The target is RimM, a ribosome maturation factor from Bacillota that helps assemble the small ribosomal subunit. The binder is a nanobody (VHH), and both chains are numbered sequentially rather than by an antibody scheme.

Target sequence, possibly only part of the protein: MSNGRIVLAEVLRIRGLKGEIKVRMADGRPDRFPQGCKVMCASGRELTVTRYRVQDHFGYLQFAEIASAEEAQELVGETLLVNEERLPTPKKDHYYVKDLLGIQVFRADGSLLGTLQEVVENPAQDLYRIQTEEGKDILLPAVKSFIRQVDVKNKRMQVTLIEGME

Starting nanobody: QVQLQESGGGLVQPGGSLRLSCAASGFISGVFMESWVRQAPGEGREWVSFILVGDGYTYYADSVKGRFTIARDNVKNTLYLLMDSLKSDDTAVYYCAKISEDPYDGLIVYWGQGTQVTVSS

A model of the two together, with the target as the first chain:
């Protein structure tokens, strides 16, 4: 595990007159920025989250240090980071995207299906894009009935497919 | 027992259009994905398109991307497949499928009866 910084969001634009910003979420988690947590800008500036909400694929943040649109404008284009050790432990059925990318994906019978190439993050249901050994892409909703087992430590995932999905 | 029934298939010339519909005889709990799957003569099933319940995310197979559109009418609880620019390779039986997740039985797939689409000059 790297002791590096983890990208949480990219600042897209300001919103309103009191320093709220709209960001693109790296992982789309609704619990990403608890009130009072500290985040780092790529520029080195540290900010304290006072309010966070998620709508669709975007987050909306306010910070203790930013009280006006003018001050918030300085953040546009910034990348918001956190040290990896500050990430909350995921629930059993919730995984960080970085831990899933490149994971080997196996069929129910144990044969290799392919490698997970992308997590498509949606509000209703995430999807996993799996590239098969033959080079085809399979887009699989990330629900328990398809995703039977995930072993992040050993980089293995087992899935069940419906006839015709390959 | 809930059954799915497709309609709107038929014979059409290359370049033509069809709209398929899929209606359910009753309520199915836990449906998270609705899809169109086709099977040409002598071939396996091919997943053509799906739509996720809730946010409306759509997927299309490369073979139909740009020509087919999946849509839901939430008021009528009806799934559609709009097929444009049809070509002979689209000839198949088209099935709708609704996929639900059950905590005890896992993944449950409800298949329709199928509707024939034939594209011939």
């Amino acid at each position: 595990m790297s002791n590096g910084r983890i990208v949480l969001a990219e600042v897209l634009r300001i919103r309103g007159l009191k320093g709220e910003i709209k960001v693109r979420m790296a992982d789309g988690r609704p619990d990403r920025f608890p009130q009072g947590c500290k985040v780092m800008c790529a520029s080195g500036r540290e900010l304290t989250v006072t309010r966070y909400r998620v709508q669709d694929h975007f987050g909306y943040l306010q910070f203790a240090e930013i009280a006006s649109a003018e001050e918030a404008q300085e953040l546009v284009g910034e990348t918001l980071l956190v040290n990896e050790e500050r990430l909350p432990t995921p629930k059993k059925d919730h995984y960080y995207v970085k831990d899933l990318l490149g994971i080997q994906v196996f069929r129910a019978d144990g044969s290799l299906l392919g490698t997970l190439q992308e997590v498509v993050e949606n509000p209703a249901q995430d999807l996993y894009r799996i590239q098969t050994e033959e080079g085809k892409d399979i887009l699989l909703p990330a629900v328990k009935s398809f995703i039977r087992q995930v072993d992040v430590k050993n980089k293995r995932m087992q899935v069940t497919l419906i006839e015709g999905m390959e | 027992q809930v059954q799915l029934q497709e309609s709107g298939g038929g014979l059409v010339q290359p370049g033509g259009s069809l709209r398929l519909s899929c209606a359910a005889s009753g309520f199915i709990s836990g449906v998270f994905m609705e899809s169109w799957v086709r099977q040409a003569p002598g071939e396996g099933r091919e997943w053509v398109s799906f739509i996720l319940v809730g946010d409306g995310y759509t997927y299309y197979a490369d073979s139909v991307k740009g020509r087919f559109t999946i849509a839901r009418d939430n008021v009528k609880n009806t799934l559609y497949l709009l097929m444009d620019s049809l070509k002979s390779d689209d000839t198949a039986v088209y099935y709708c499928a609704k996929i639900s997740e059950d905590p005890y039985d896992g993944l449950i797939v409800y298949w329709g009866q199928g509707t024939q689409v034939t594209v011939s000059s």

The site on RimM combines strands and loops. Val120, Leu127 and Leu139 offer one hydrophobic surface, while Pro141, Phe146 and Ile162 offer another, and the loops around Ala124 and Ser145 supply hydrogen-bonding partners. Every structure described here is a computed model, and every binding outcome is a prediction rather than a measurement. Each variant is compared with the baseline, the best design up to that point.

## Variant 1: F32A+G54E

The binder's Phe32, in CDR1, rests against target Pro141, Val143 and Phe146, while Gly54 in CDR2 grazes target Ala124. With both mutated, predicted binding is greatly weakened relative to the baseline.

The variant cannot be placed reliably on the target, so its contacts are unknown. Losing the aromatic ring may leave a hydrophobic gap, and glutamate may crowd the target loop, but the two effects cannot be separated.

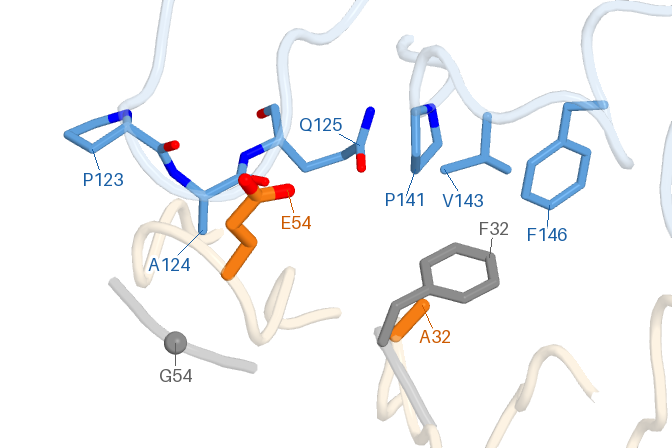
F32A+G54E laid onto the baseline pose, with old side chains in gray, new ones in orange and target residues, including Ala124, Pro141, Val143 and Phe146, in blue. The close-ups each come from a single predicted structure, whose polar contacts are dashed; the text counts only contacts that most of the models share.

## Variant 2: S100A

Ser100 in CDR3 has no persistent contact with RimM. The S100A variant is predicted to bind about as well as the baseline, and it is not kept.

Alanine makes no steady contact either, which suggests that the serine hydroxyl contributes little.

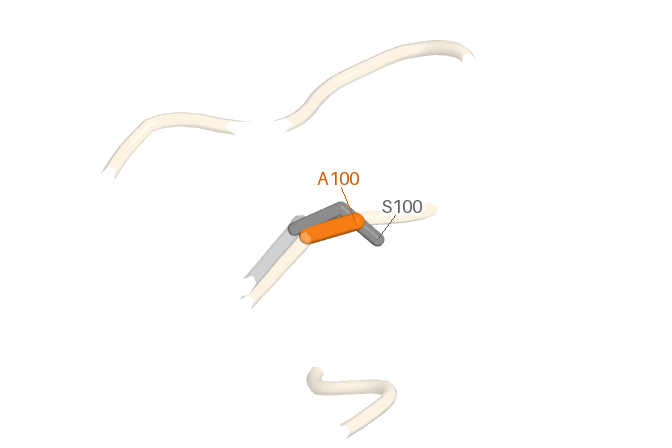
S100A, with no target residue near enough to be drawn.

## Variant 3: F50Y+L52V

In CDR2, Phe50 lies against target Leu127, and Leu52 meets target Gln125 and Leu127. For F50Y+L52V, the computed result is a loss in binding relative to the baseline.

No dependable bound arrangement emerges. A hydroxyl beside a hydrophobic surface could be costly, as could a shorter side chain at position 52, but this pair does not distinguish them.

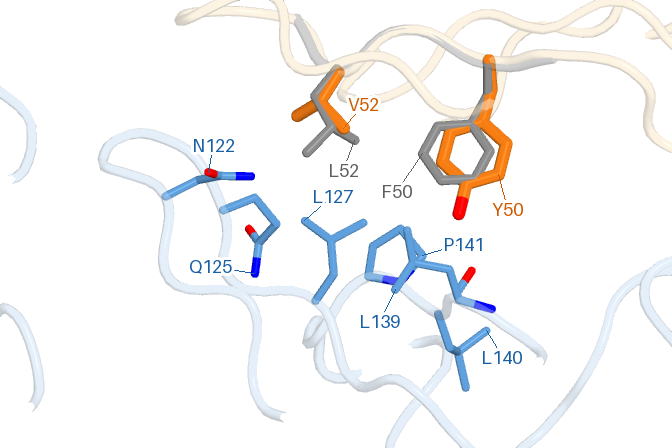
F50Y+L52V laid onto the baseline pose, near target Gln125, Leu127, Leu139 and Pro141.

## Variant 4: G30N+D55N

Gly30 in CDR1 makes no lasting target contact, whereas Asp55 in CDR2 sits against target Ala124 and hydrogen-bonds to its backbone. Changing both to asparagine hurts predicted binding.

Asn30 remains unengaged, and Asn55 keeps the backbone bond while adding one to target Gln125. The binder shifts, gaining contacts that include a salt bridge from its Glu101 to target Arg148. However, its Phe32 leaves target Val143, its Met33 leaves target Pro141, and its Trp47 loses a hydrogen bond to the backbone of target Glu163. The new contacts apparently do not repay those losses.

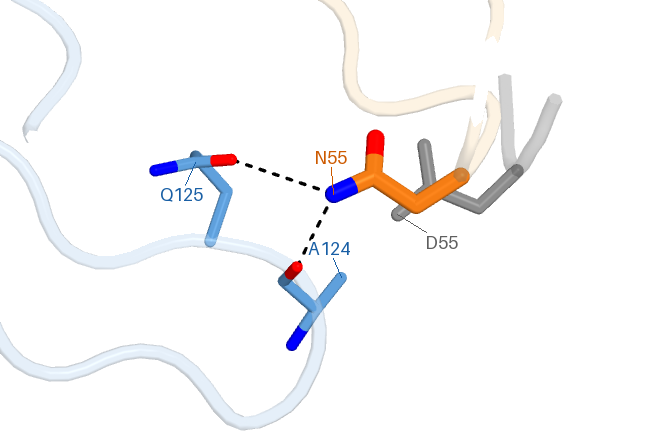
D55N beside target Ala124 and Gln125, with the old binder laid onto the new pose.

## Variant 5: I99V

Ile99 in CDR3 leans on target Ile162, and valine shortens it by one carbon. Predicted binding is essentially unchanged, so the baseline stands.

Val99 still reaches that isoleucine, suggesting that either branched side chain can serve.

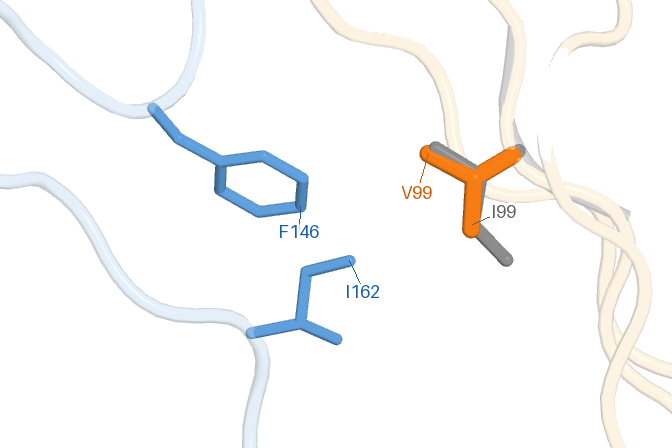
I99V near target Phe146 and Ile162, with the old binder laid onto the new pose.

## Variant 6: L52V

Here the only change is to the binder's Leu52, the CDR2 neighbor of target Gln125 and Leu127. The L52V variant is expected to bind worse than the baseline.

Its placement is too uncertain to assign contacts. Valine's shorter reach may weaken packing in this sequence context, and it could account for at least part of the loss with F50Y+L52V.

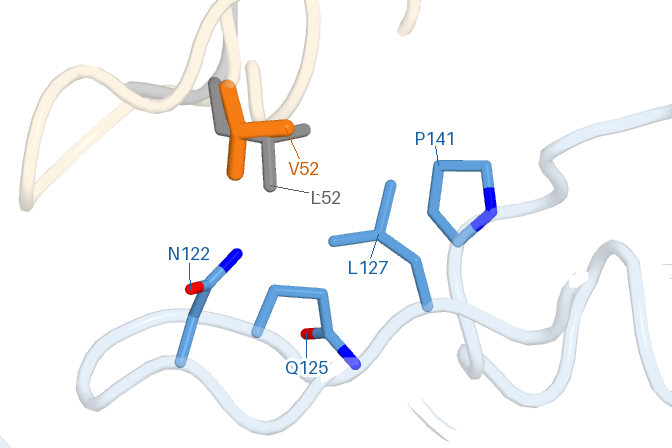
L52V laid onto the baseline pose, with target Asn122, Gln125, Leu127 and Pro141.

## Variant 7: L52Q+L107Q

Two binder leucines become glutamine. Leu52 contacts target Gln125 and Leu127, while Leu107 in CDR3 nestles against target Ser145, Phe146 and Ile162, its backbone hydrogen-bonding to that serine. The modelled result is a large loss in binding.

The model offers no trustworthy complex. A polar amide probably suits the hydrophobic surroundings of position 107 poorly, although the mutation at 52 may contribute as much or more.

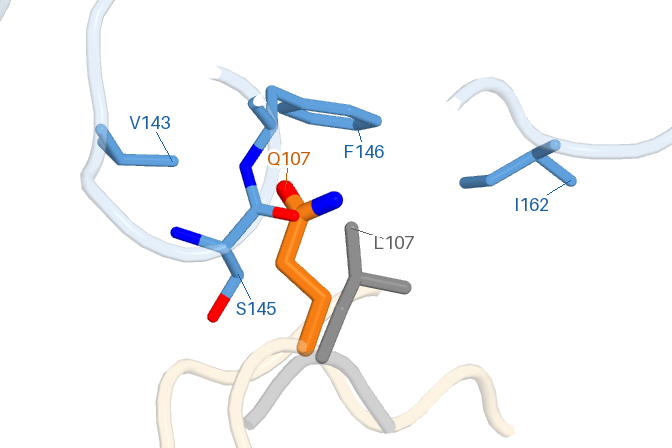
L107Q laid onto the baseline pose, among target Val143, Ser145, Phe146 and Ile162.

## Variant 8: L52V+P103D

This variant shortens binder Leu52, beside target Gln125 and Leu127, and replaces CDR3's Pro103, which has no steady partner on RimM. The change helps predicted binding, and both mutations enter the baseline.

Val52 keeps target Gln125 but loses Leu127, and Asp103 makes no stable contact. Elsewhere, binder Asp55 gains a hydrogen bond to the backbone of target Gln125. Binder Asp105 settles against target Lys144 and bonds through its own backbone to target Arg148, while binder Tyr57 leaves target Asn122.

Because L52V alone is unfavorable, the gain points to P103D, at least in valine's company. Replacing proline may let CDR3 lie differently, and a negative charge may suit the basic target residues near that loop.

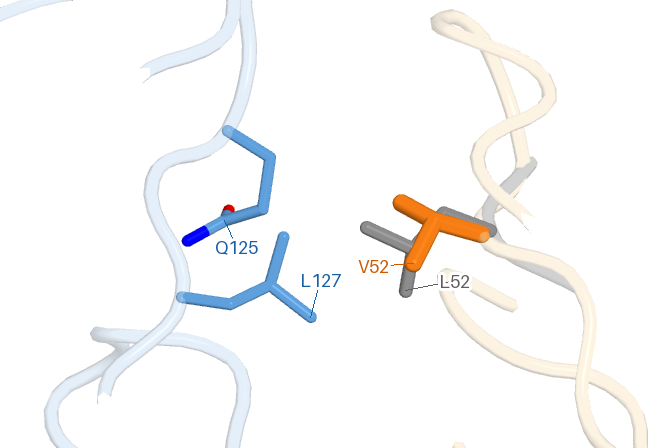
L52V beside target Gln125 and Leu127, with the old binder laid onto the new pose.

## Variant 9: I99Y

The binder's Ile99, in contact with target Ile162, becomes a bulky tyrosine. Predicted binding is sharply weakened relative to the baseline.

No reliable contacts can be read from this model. Since valine is tolerated here, the likely difficulty is that the ring and its hydroxyl do not fit a space suited to a compact aliphatic group.

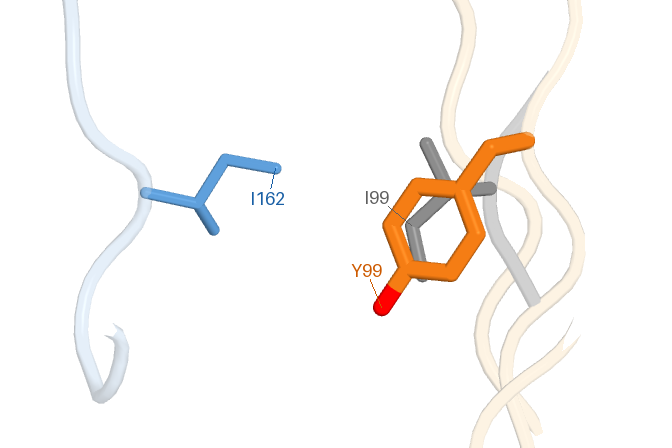
I99Y with target Ile162.

## Variant 10: G106N

Gly106 in CDR3 only brushes target Ser145. The G106N variant is predicted to bind better, and it becomes the baseline.

Asn106 makes marginal contact with target Ser145 and Arg148, while binder Glu101 loses a contact with target Val143. These small differences do not explain the gain, though replacing a flexible glycine might steady the loop.

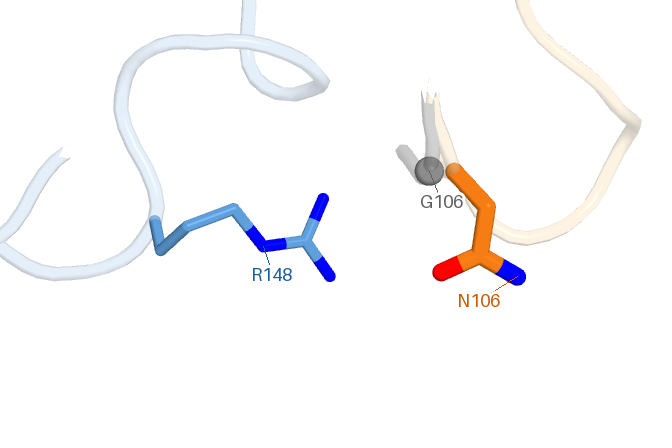
G106N near target Arg148, with the old binder laid onto the new pose.

## Variant 11: G54A

In the current baseline, CDR2's Gly54 has no consistent target contact. With alanine there, the computed result is a gain in binding, and G54A is carried forward.

The binder's position shifts, and Ala54 lightly touches target Ala124 and Gln125. A methyl group may fill a little space or restrain CDR2, without the bulk and charge of the glutamate tried alongside F32A.

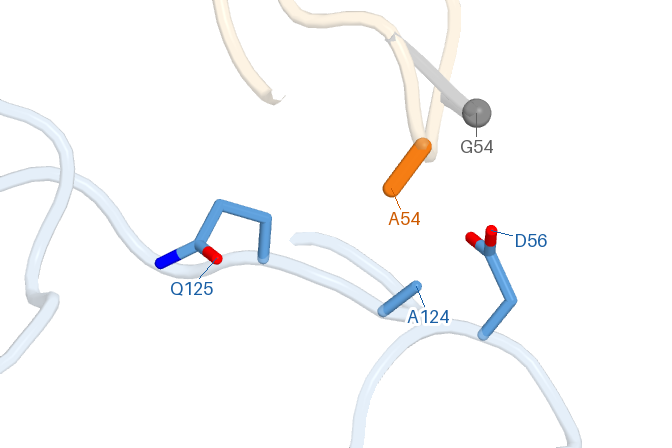
G54A with target Asp56, Ala124 and Gln125, the old binder laid onto the new pose.

## Variant 12: Y57R

Tyr57 in CDR2 covers target Val120, Leu127 and Leu139. The Y57R change hurts modelled binding.

Arg57 keeps target Leu127, reaches Asn122 and hydrogen-bonds to the Gln125 backbone, but gives up Val120 and Leu139. As the binder moves, its Met33, Val52 and Ala54 gain packing, while its Phe50 loses target Leu127 and its Asp55 loses the bond to target Gln125. An aromatic ring probably covers these hydrophobic strands better than a flexible, charged chain does.

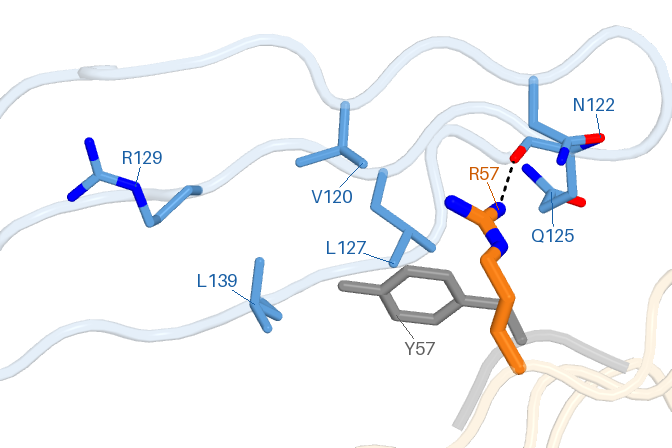
Y57R among target residues including Val120, Asn122, Gln125, Leu127 and Leu139.

## Variant 13: G30N+V53P

Neither Gly30 in CDR1 nor Val53 in CDR2 holds a steady contact with RimM. The G30N+V53P variant is expected to bind about equally well, and the baseline is retained.

The binder shifts, yet neither new residue engages the target, which may be why the pair is tolerated.

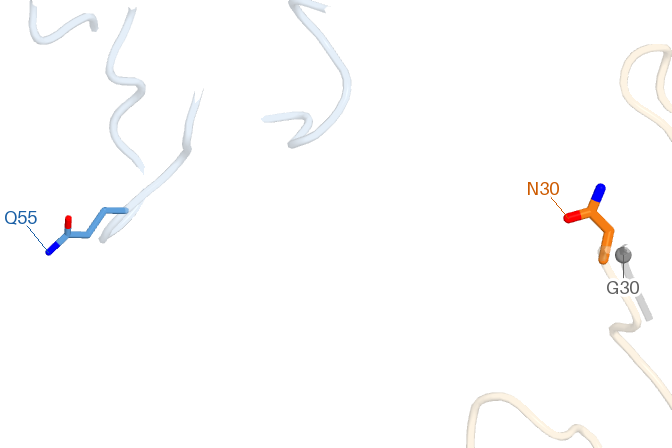
G30N with target Gln55.

## Variant 14: I99V

Binder Ile99, still against target Ile162, becomes valine in the updated baseline. The prediction is rough parity in binding, and isoleucine stays.

Val99 preserves the contact, again suggesting that the extra carbon is dispensable.

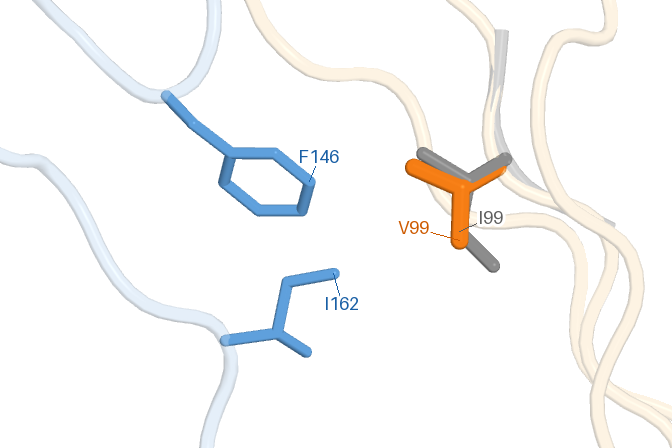
I99V beside target Phe146 and Ile162, with the old binder laid onto the new pose.

## Variant 15: E101L

Glu101 in CDR3 lies against target Ser145 and hydrogen-bonds to both its side chain and its backbone. With leucine in its place, predicted binding is far weaker than the baseline's.

The variant has no well-defined placement on RimM. Leucine's side chain can form neither hydrogen bond, so the mutation probably removes a polar anchor.

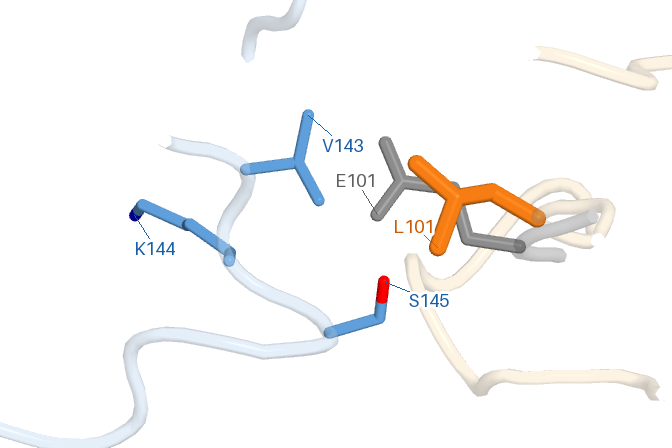
E101L laid onto the baseline pose, near target Val143, Lys144 and Ser145.

## The final design and what RimM favors

The best design is variant 11, which carries L52V+G54A+P103D+G106N. It is predicted to bind far better than the starting nanobody, with moderate confidence in the modelled interface.

Final sequence: QVQLQESGGGLVQPGGSLRLSCAASGFISGVFMESWVRQAPGEGREWVSFIVVADGYTYYADSVKGRFTIARDNVKNTLYLLMDSLKSDDTAVYYCAKISEDDYDNLIVYWGQGTQVTVSS

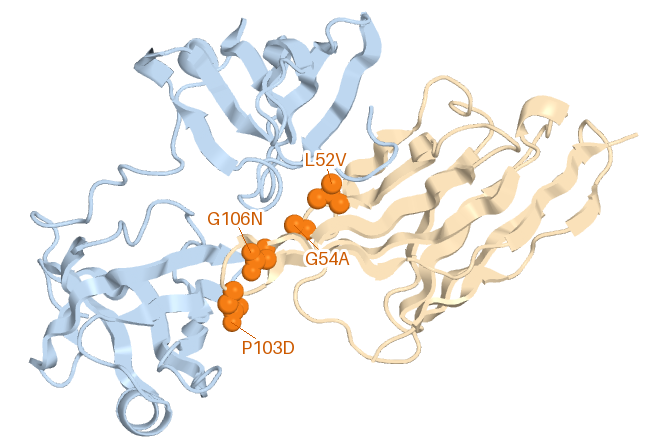
The whole final complex, with the target in pale blue, the binder in pale orange and the side chains that differ from the start as orange spheres.

The predictions favor broad hydrophobic coverage. The binder's aromatic Phe50, Tyr57 and Tyr59 together cover target Val120, Leu127 and Leu139, and its Phe32 and Met33 meet target Pro141 and Phe146. Target Ile162 is surrounded by Ile99, Leu107 and Val109 of CDR3 and by framework Trp47 and Trp111. Position 99 appears to need a compact branched residue, either isoleucine or valine. Several of the other positions are never mutated alone, so their roles rest mainly on modelled contacts.

At the target's loops, the models favor polar partners: binder Glu101 for Ser145, binder Asp55 for the Gln125 backbone, and the backbone of binder Asp105 for Arg148. The predicted gains arise at the margins of the interface, with Ala54, Asn106 and Asp103, the last tested only alongside Val52.

The predictions argue against tyrosine's bulk at binder position 99, arginine at 57 and a hydrophobic residue such as leucine at 101. Less certainly, because the evidence comes from paired mutations, they also discourage shrinking Phe32 or making Leu107 polar. Overall, they favor preserving the hydrophobic contacts and the bonds to target Ser145 while adjusting the binder loops around them.